The target is the quinol monooxygenase YgiN from Geodermatophilus.

Target sequence: MSLLVIHLCWTDAGPEELARLQRLLPPVRLLREGPCLHRRTWPSGSRVLGIEVWGDDDAARRHLDELPLDSVAAGLEAPTVVVLVFPEAYRSVLPIVVGTTGEDRDVLSPFAAASARR

Starting nanobody binder, numbered sequentially rather than by an antibody scheme: QVQLQESGGGLVQAGGSLRLSCAASGSGIYFPGMGWYRQAPGKEREFVAGIATRRRTKYADSVKGRFTISRDNDTVYLQMNSLKPEDTAVYYCAAGNNYNLYRAGNVDYWGQGTQVTVSS

A model of the two together, with the target as the first chain:
């Protein structure tokens, strides 16, 4: 019914925390089916930023409930989270929304705009 | 446009109970943190209780054991039992993009408030 685009920001995150986080939350590249359709995380200054796409609201909510525990396991505090909800019909334009090739991932994140003002 | 609407406030005698509700409105919104703050006359707004989307909760020491926070999606509830006159305050619903709402700076949206008055 809906697609959820989830923006994530972990503060005080370095390369070791990112590596642990990616083992717990592996990258997912634009799947056609499944609860989690897309996941990318990347370093941005002293933070790790992330974007996810979920096609199942209940699965996404369960994931968000577990996210603080996954973060602690990676050595991080729980992230700040922004969720955007799109109609299912937007599935065909998701590559544009989440950027799938060579693009600056920071420009897709609401958290990077706040950081740039510093 | 996000709006938080509180209900359930009122006048109650000491020892009594009230249940507050707060519904978040705005299409397709999810908040990692929801909770309650309160402000008594002449005092600063203070944290009362917070909850993530599951039963991960936090309470101010002054209300532990008497108040229970719960959540159903984008609606948060506060069951207040064994009320005391010092619980008299305006109670504000709070929501945020951060799981930890015990710091007011993490609150992104506030409700308009509902008065709770506990008489002796």
């Amino acid at each position: 019914m809906s697609l959820l685009v989830i923006h994530l920001c972990w503060t005080d995150a370095g390369p070791e925390e990112l590596a642990r986080l990616q083992r717990l939350l592996p990258p997912v590249r634009l799947l056609r089916e499944g609860p989690c359709l897309h996941r990318r995380t990347w370093p941005s200054g002293s933070r790790v930023l992330g974007i996810e796409v979920w096609g199942d609201d209940d699965a996404a909510r369960r994931h968000l409930d577990e996210l603080p525990l996954d973060s602690v396991a990676a050595g991080l505090e729980a992230p700040t989270v922004v969720v955007l909800v799109f109609p299912e019909a937007y599935r065909s334009v998701l590559p544009i929304v989440v950027g799938t090739t060579g693009e600056d991932r920071d420009v897709l994140s609401p958290f990077a705009a706040a950081s740039a003002r510093r | 446009q996000v709006q938080l609407q509180e209900s359930g406030g009122g006048l109650v005698q000491a020892g009594g109970s009230l249940r507050l509700s707060c519904a978040a409105s705005g299409s397709g919104i999810y908040f990692p943190g929801m909770g309650w703050y309160r402000q008594a006359p002449g005092k600063e707004r203070e944290f009362v209780a917070g909850i993530a989307t599951r039963r991960r909760t936090k309470y101010a020491d002054s209300v532990k054991g008497r108040f229970t926070i719960s959540r159903d999606n984008d609606t948060v509830y506060l069951q207040m039992n064994s009320l005391k006159p010092e619980d008299t305050a305006v109670y504000y619903c709070a929501a945020g993009n951060n799981y930890n709402l015990y710091r007011a700076g993490n609150v992104d949206y506030w409700g308009q408030g509902t008065q709770v008055t506990v008489s002796s």

All structures and binding effects described here are computed predictions, not measurements.

## Trial 1: Tyr30 and Tyr99

Modeled here are tyrosine 30 to valine and tyrosine 99 to aspartate, which together appear to impair binding. In the parent sequence, Tyr30 of CDR1 lies against target Arg61, Leu64 and Val83. Tyr99 of CDR3 hydrogen-bonds to the target's Leu64 backbone and rests on Pro68, Ala78, Pro79 and Val81. The variant cannot be placed reliably, perhaps because two rings leave a largely nonpolar surface and a charge arrives.

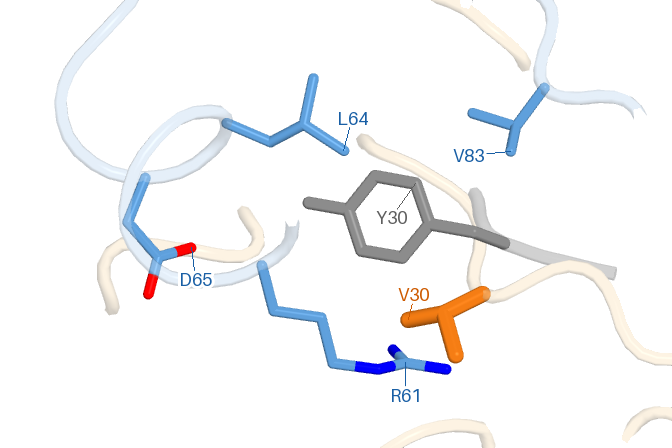
Tyrosine 30 (gray) to valine (orange), overlaid on the parent pose, with target Arg61, Leu64, Asp65 and Val83 (blue). These views use one predicted model apiece and draw its polar contacts as dashes; only those that persist from model to model count as bonds in the text.

## Trial 2: Tyr30 and Asn97

If you change tyrosine 30 to phenylalanine and asparagine 97 to aspartate, predicted binding goes down. Binder Asn97 touches target Val81 and shares a backbone hydrogen bond with it. The new contacts are uncertain, and either the missing hydroxyl or the added charge could be responsible.

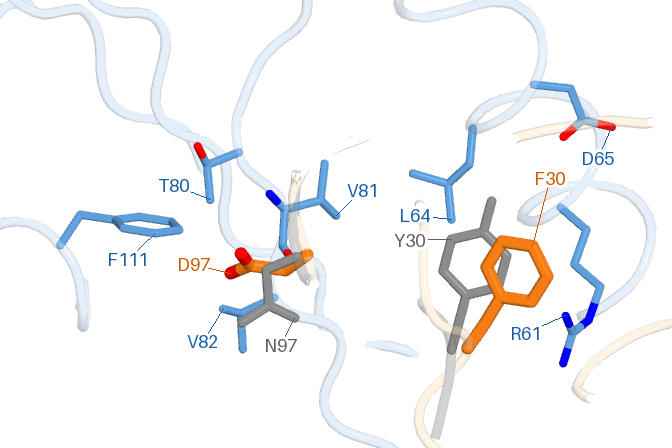
Tyrosine 30 to phenylalanine and asparagine 97 to aspartate, overlaid on the parent pose near target Arg61 and Val81.

## Trial 3: Gly28

With glycine 28 changed to isoleucine, the binder is expected to bind better. This CDR1 glycine grazes target Val83 and Val85, and isoleucine grazes only Val85, so contacts do not explain the gain. Ile28 enters the parent sequence.

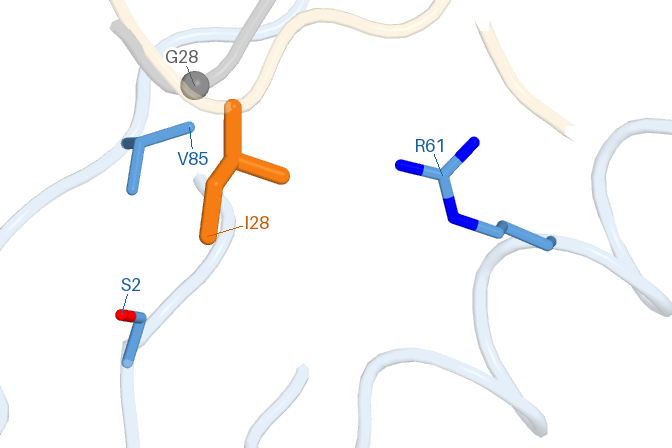
Glycine 28 to isoleucine, with target Ser2, Arg61 and Val85.

## Trial 4: Pro32

According to the model, proline 32 to leucine likely diminishes binding greatly. Pro32 in CDR1 sits against target Val81, whereas the variant finds no dependable placement. Leucine is also nonpolar, so its shape may be the difficulty.

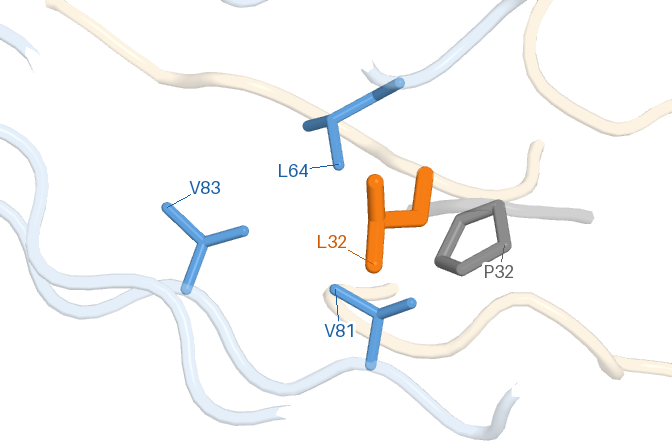
Proline 32 to leucine, with target Leu64, Val81 and Val83.

## Trial 5: Thr53

The threonine 53 to isoleucine variant is predicted to bind far worse. Thr53 in CDR2 lies against target Asp65. The variant's contacts are unresolved, but a larger, wholly nonpolar side chain is plausibly a poor neighbor for a carboxylate.

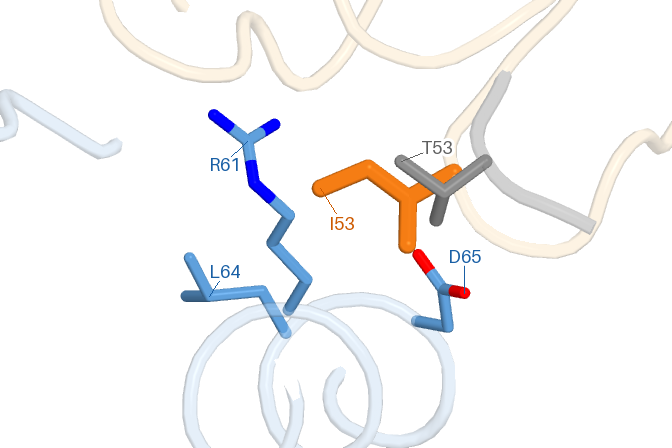
Threonine 53 to isoleucine, overlaid on the parent pose near target Arg61, Leu64 and Asp65.

## Trial 6: Thr53

Applied to this binder, threonine 53 to leucine is predicted to be highly detrimental. Again no clear binding arrangement emerges. Moving the branch point does not help, suggesting that nonpolar bulk beside target Asp65 is the problem.

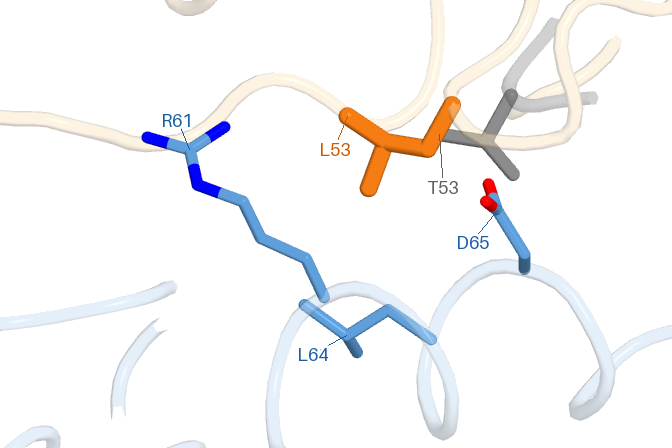
Threonine 53 to leucine, with target Arg61, Leu64 and Asp65.

## Trial 7: Asn97 and Tyr99

This trial models asparagine 97 to proline with tyrosine 99 to glycine, and the pair appears to impair binding severely. Binder Asn97, now resting on target Val82, still bonds to the Val81 backbone. Proline has no amide hydrogen for backbone pairing, and glycine removes the Tyr99 ring. Either might explain why the variant lacks a reliable pose.

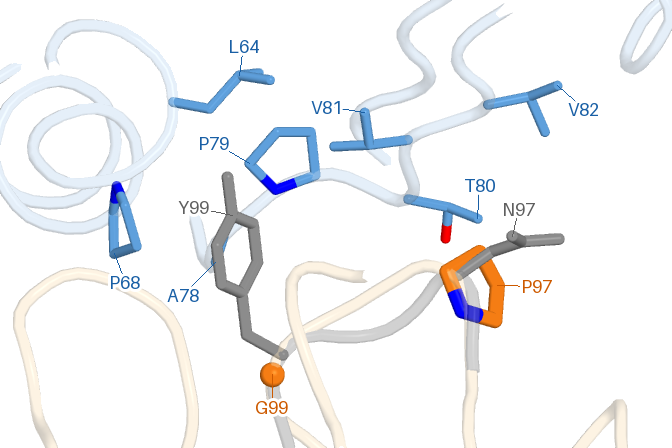
Asparagine 97 to proline and tyrosine 99 to glycine, overlaid on the parent pose near target Leu64, Pro68 and Val81.

## Trial 8: Tyr99

If you change tyrosine 99 to phenylalanine, predicted binding falls sharply. Only the hydroxyl is removed, yet the binder can no longer be placed with confidence. Its hydrogen bond to the target's Leu64 backbone therefore seems to supply something that ring packing alone cannot.

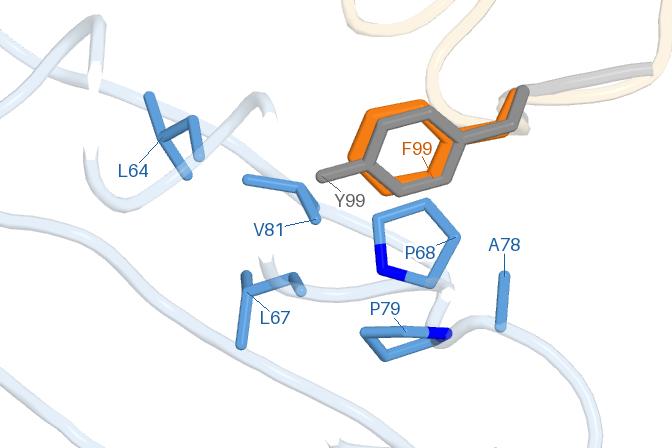
Tyrosine 99 to phenylalanine, with target Leu64, Pro68, Pro79 and Val81.

## Trial 9: Thr53

With threonine 53 changed to glutamate, the binder is expected to bind worse. The threonine's contact with target Asp65 gives way to an uncertain arrangement. Repulsion between carboxylates, or simply added length, is a reasonable explanation.

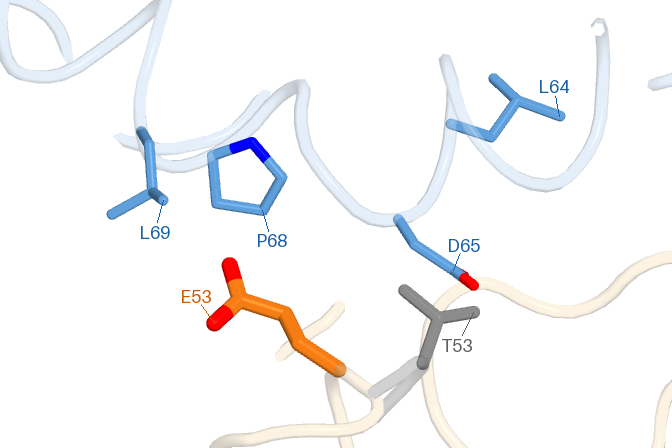
Threonine 53 to glutamate, with target Leu64, Asp65, Pro68 and Leu69.

## Trial 10: Asn97 and Tyr99

The model suggests that asparagine 97 to proline with tyrosine 99 to leucine greatly diminishes binding. Leucine keeps nonpolar bulk but cannot reproduce the hydrogen bond to target Leu64, and proline may disturb pairing with target Val81. No trustworthy pose results, and the two effects cannot be separated.

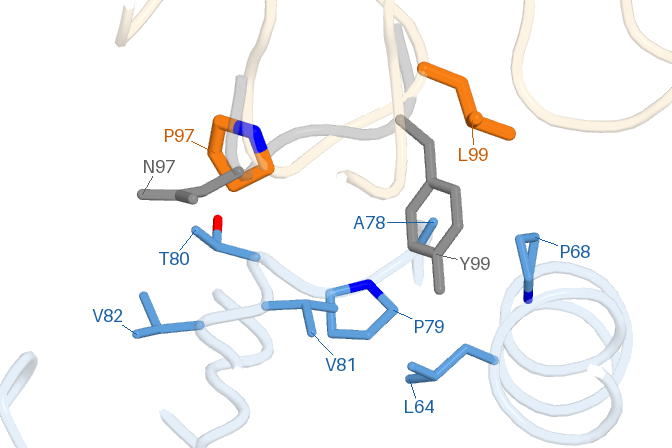
Asparagine 97 to proline and tyrosine 99 to leucine, overlaid on the parent pose near target Leu64, Pro68 and Val81.

## Trial 11: Thr53 and Asn97

The variant combining threonine 53 to glycine and asparagine 97 to phenylalanine is predicted to bind better. Gly53 only brushes target Asp65, while binder Arg54 regains the salt bridge to Asp65 seen in the starting design. Phe97 keeps the backbone bond to target Val81 and offers Val82 a nonpolar ring in place of an amide. Either substitution could supply the gain, and both are carried forward.

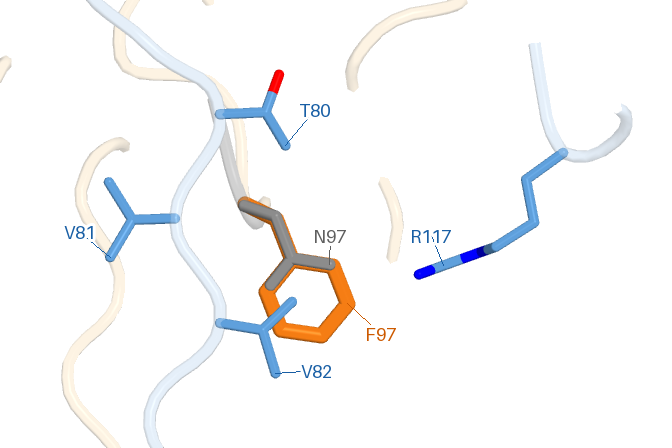
Asparagine 97 to phenylalanine, with target Thr80, Val81, Val82 and Arg117.

## Trial 12: Asn98 and Asp108

Applied together in CDR3, asparagine 98 to lysine and aspartate 108 to alanine are predicted to be beneficial. Asn98 hardly reaches target Thr80, whereas the longer lysine lies against it, and binder framework residue Asn73 picks up contact with target Arg61. Position 108 makes no lasting contact before or after. Neither substitution can be credited alone, and both join the parent sequence.

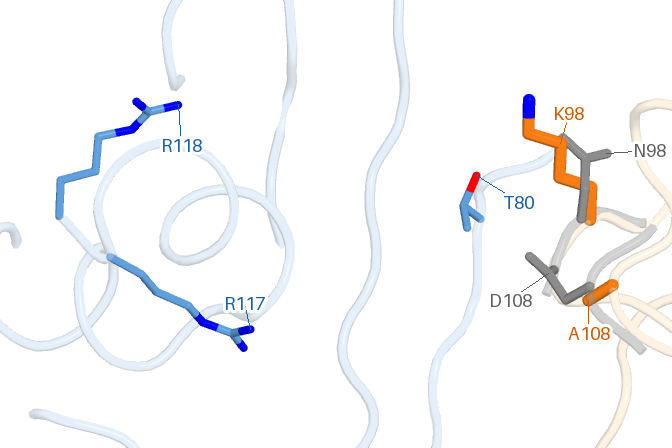
Asparagine 98 to lysine and aspartate 108 to alanine, with target Thr80, Arg117 and Arg118.

## Trial 13: Phe97 and Tyr99

Modeled here are phenylalanine 97 to proline and tyrosine 99 to alanine, which appear to impair binding severely. The parent's two rings cover target Val82 and the patch around Pro68. Losing both, along with the tyrosine's hydrogen bond, probably explains the poorly defined complex.

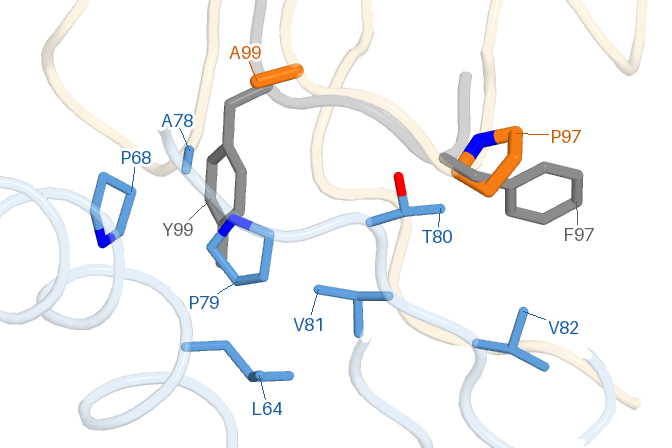
Phenylalanine 97 to proline and tyrosine 99 to alanine, with target Leu64, Pro68, Val81 and Val82.

## Trial 14: Lys98

If you change lysine 98 to isoleucine, predicted binding drops steeply. Lysine leans on target Thr80, but the variant has no reliable placement. A stiff, branched side chain may fit badly between binder Phe97 and Tyr99.

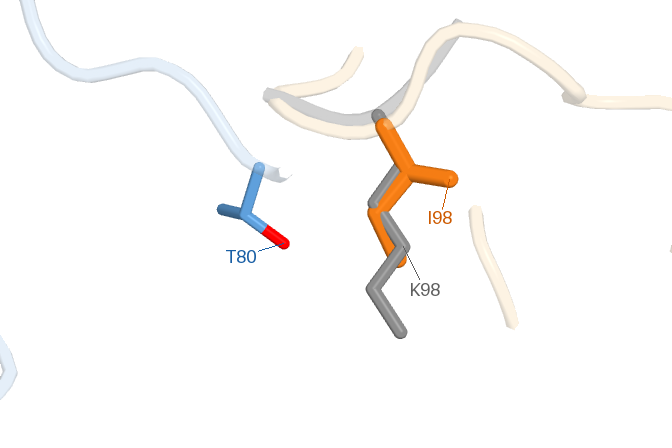
Lysine 98 to isoleucine, with target Thr80.

## Trial 15: Pro32

With proline 32 changed to isoleucine, the binder is expected to bind better. Both residues contact target Val81, but CDR1 rearranges. Binder Ile28 gains packing against target Leu84 and Phe86 and a backbone hydrogen bond with Val85. Binder Ile29 gives up packing against target Leu4 and Val83 and a hydrogen bond to Arg61.

The contrast with leucine suggests that branching close to the backbone suits position 32. Ile32 is carried forward.

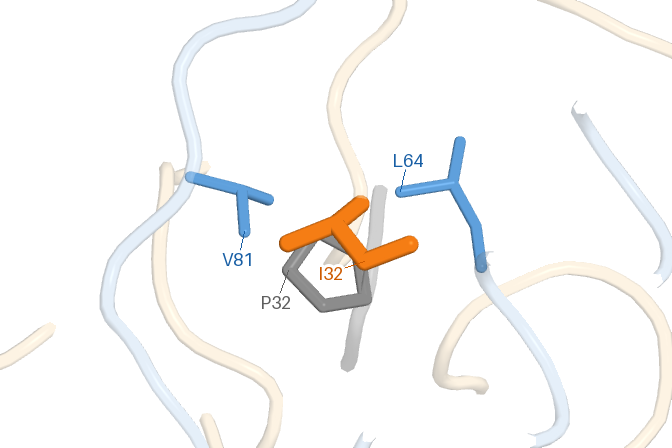
Proline 32 to isoleucine, with target Leu64 and Val81.

## Trial 16: Tyr30

According to the model, tyrosine 30 to arginine likely weakens binding greatly. Tyr30 contacts target Arg61, Leu64 and Val83, and now also pairs with the Val83 backbone. The new pose is uncertain, but arginine would plausibly cover these nonpolar residues poorly and repel Arg61.

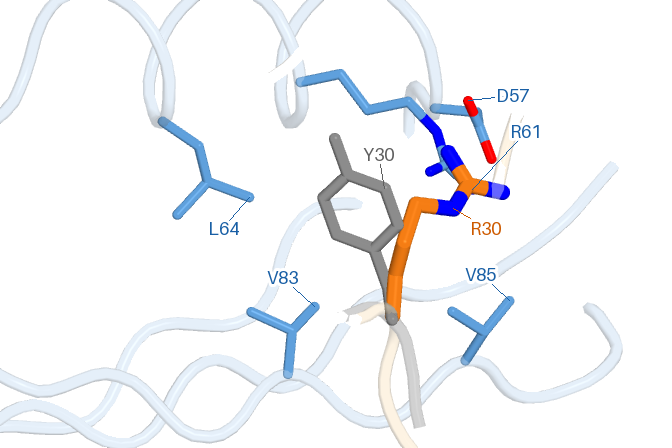
Tyrosine 30 to arginine, overlaid on the parent pose near target Arg61, Leu64 and Val83.

## Trial 17: Ile29 and Tyr99

The variant combining isoleucine 29 to proline and tyrosine 99 to tryptophan is predicted to bind far worse. Ile29 only skims target Val83 and Leu84, while Tyr99 both touches and hydrogen-bonds to target Leu64. No dependable complex emerges: proline might distort CDR1, or tryptophan might fail to replace the tyrosine's hydroxyl.

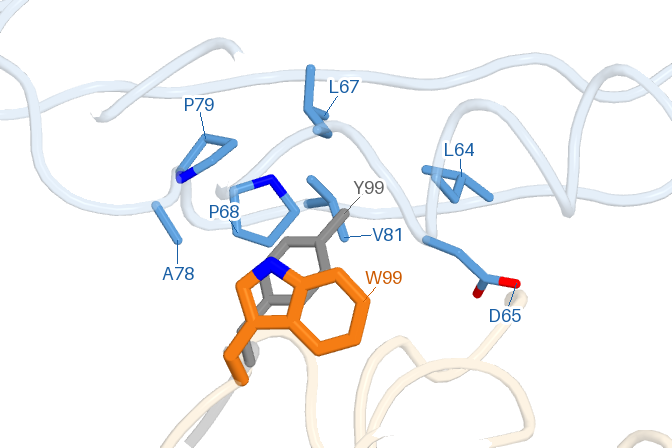
Tyrosine 99 to tryptophan, overlaid on the parent pose near target Leu64, Pro68 and Val81.

## Trial 18: Phe97

Applied to this binder, phenylalanine 97 to valine is predicted to be strongly detrimental. Valine keeps the backbone bond to target Val81, but its packing shifts from Val81 and Val82 to Thr80 and Val82. Binder Ile28 trades packing against target Leu84 and Phe86 for Val85, and binder Ile32 reaches target Leu64. The smaller side chain, the CDR1 shift or both may account for the loss.

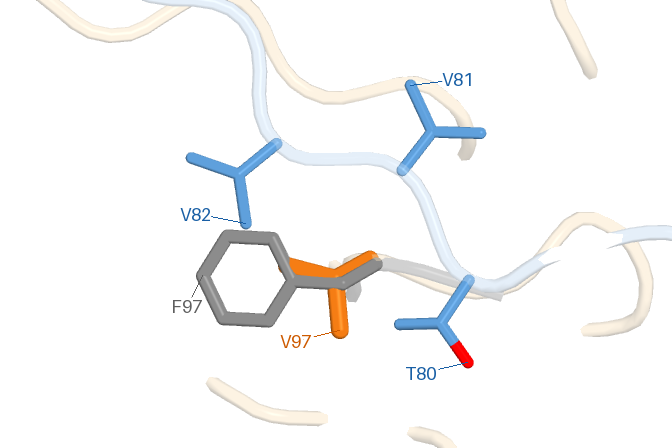
Phenylalanine 97 to valine, with target Thr80, Val81 and Val82.

## Trial 19: Lys98

This trial models lysine 98 to serine, which appears to leave binding about the same. Serine loses the lysine's steady contact with target Thr80, so that contact seems dispensable. The parent sequence keeps Lys98.

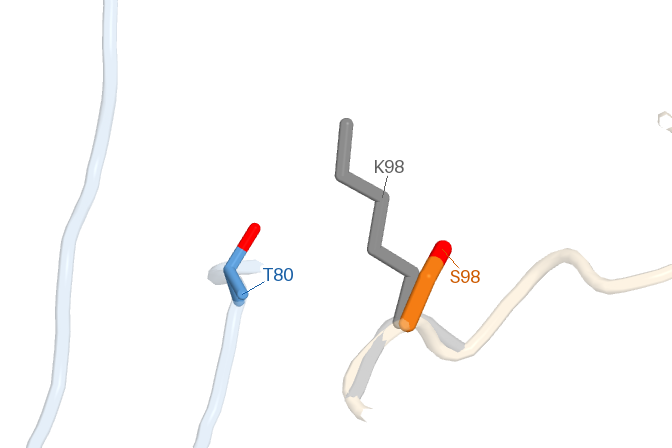
Lysine 98 to serine, with target Thr80.

## What the predictions favor

The best design is that of trial 15, predicted to bind far better than the start and with a confidently modeled interface. It carries Ile28, Ile32, Gly53, Phe97, Lys98 and Ala108.

Final sequence: QVQLQESGGGLVQAGGSLRLSCAASGSIIYFIGMGWYRQAPGKEREFVAGIAGRRRTKYADSVKGRFTISRDNDTVYLQMNSLKPEDTAVYYCAAGFKYNLYRAGNVAYWGQGTQVTVSS

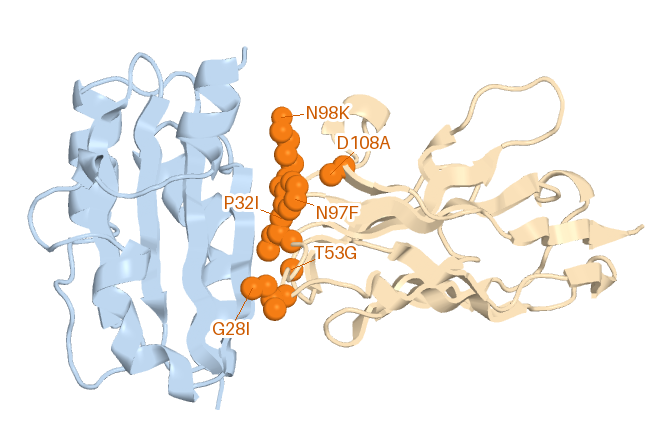
The final complex, with the target pale blue, the binder pale orange and the changed side chains as orange spheres.

The predictions favor a binder that pairs its backbone with the target strand from Thr80 to Phe86 and covers that strand's nonpolar side chains. Binder Ile28, Tyr30 and Phe97 do both, bonding to target Val85, Val83 and Val81 respectively. In the binder, position 99 favors tyrosine, whose hydroxyl reaches the target's Leu64 backbone. Position 97 prefers phenylalanine to valine, and position 32 prefers isoleucine to proline or leucine. On the target helix, Asp58 and Asp65 form salt bridges with binder Arg54, despite the like charge of target Arg62 nearby.

Binder position 53 seems best kept small, and position 98 accepts lysine or serine. The predictions disfavor bulky or acidic residues at 53, isoleucine at 98, arginine at 30, and every tested variant that gives up Tyr99.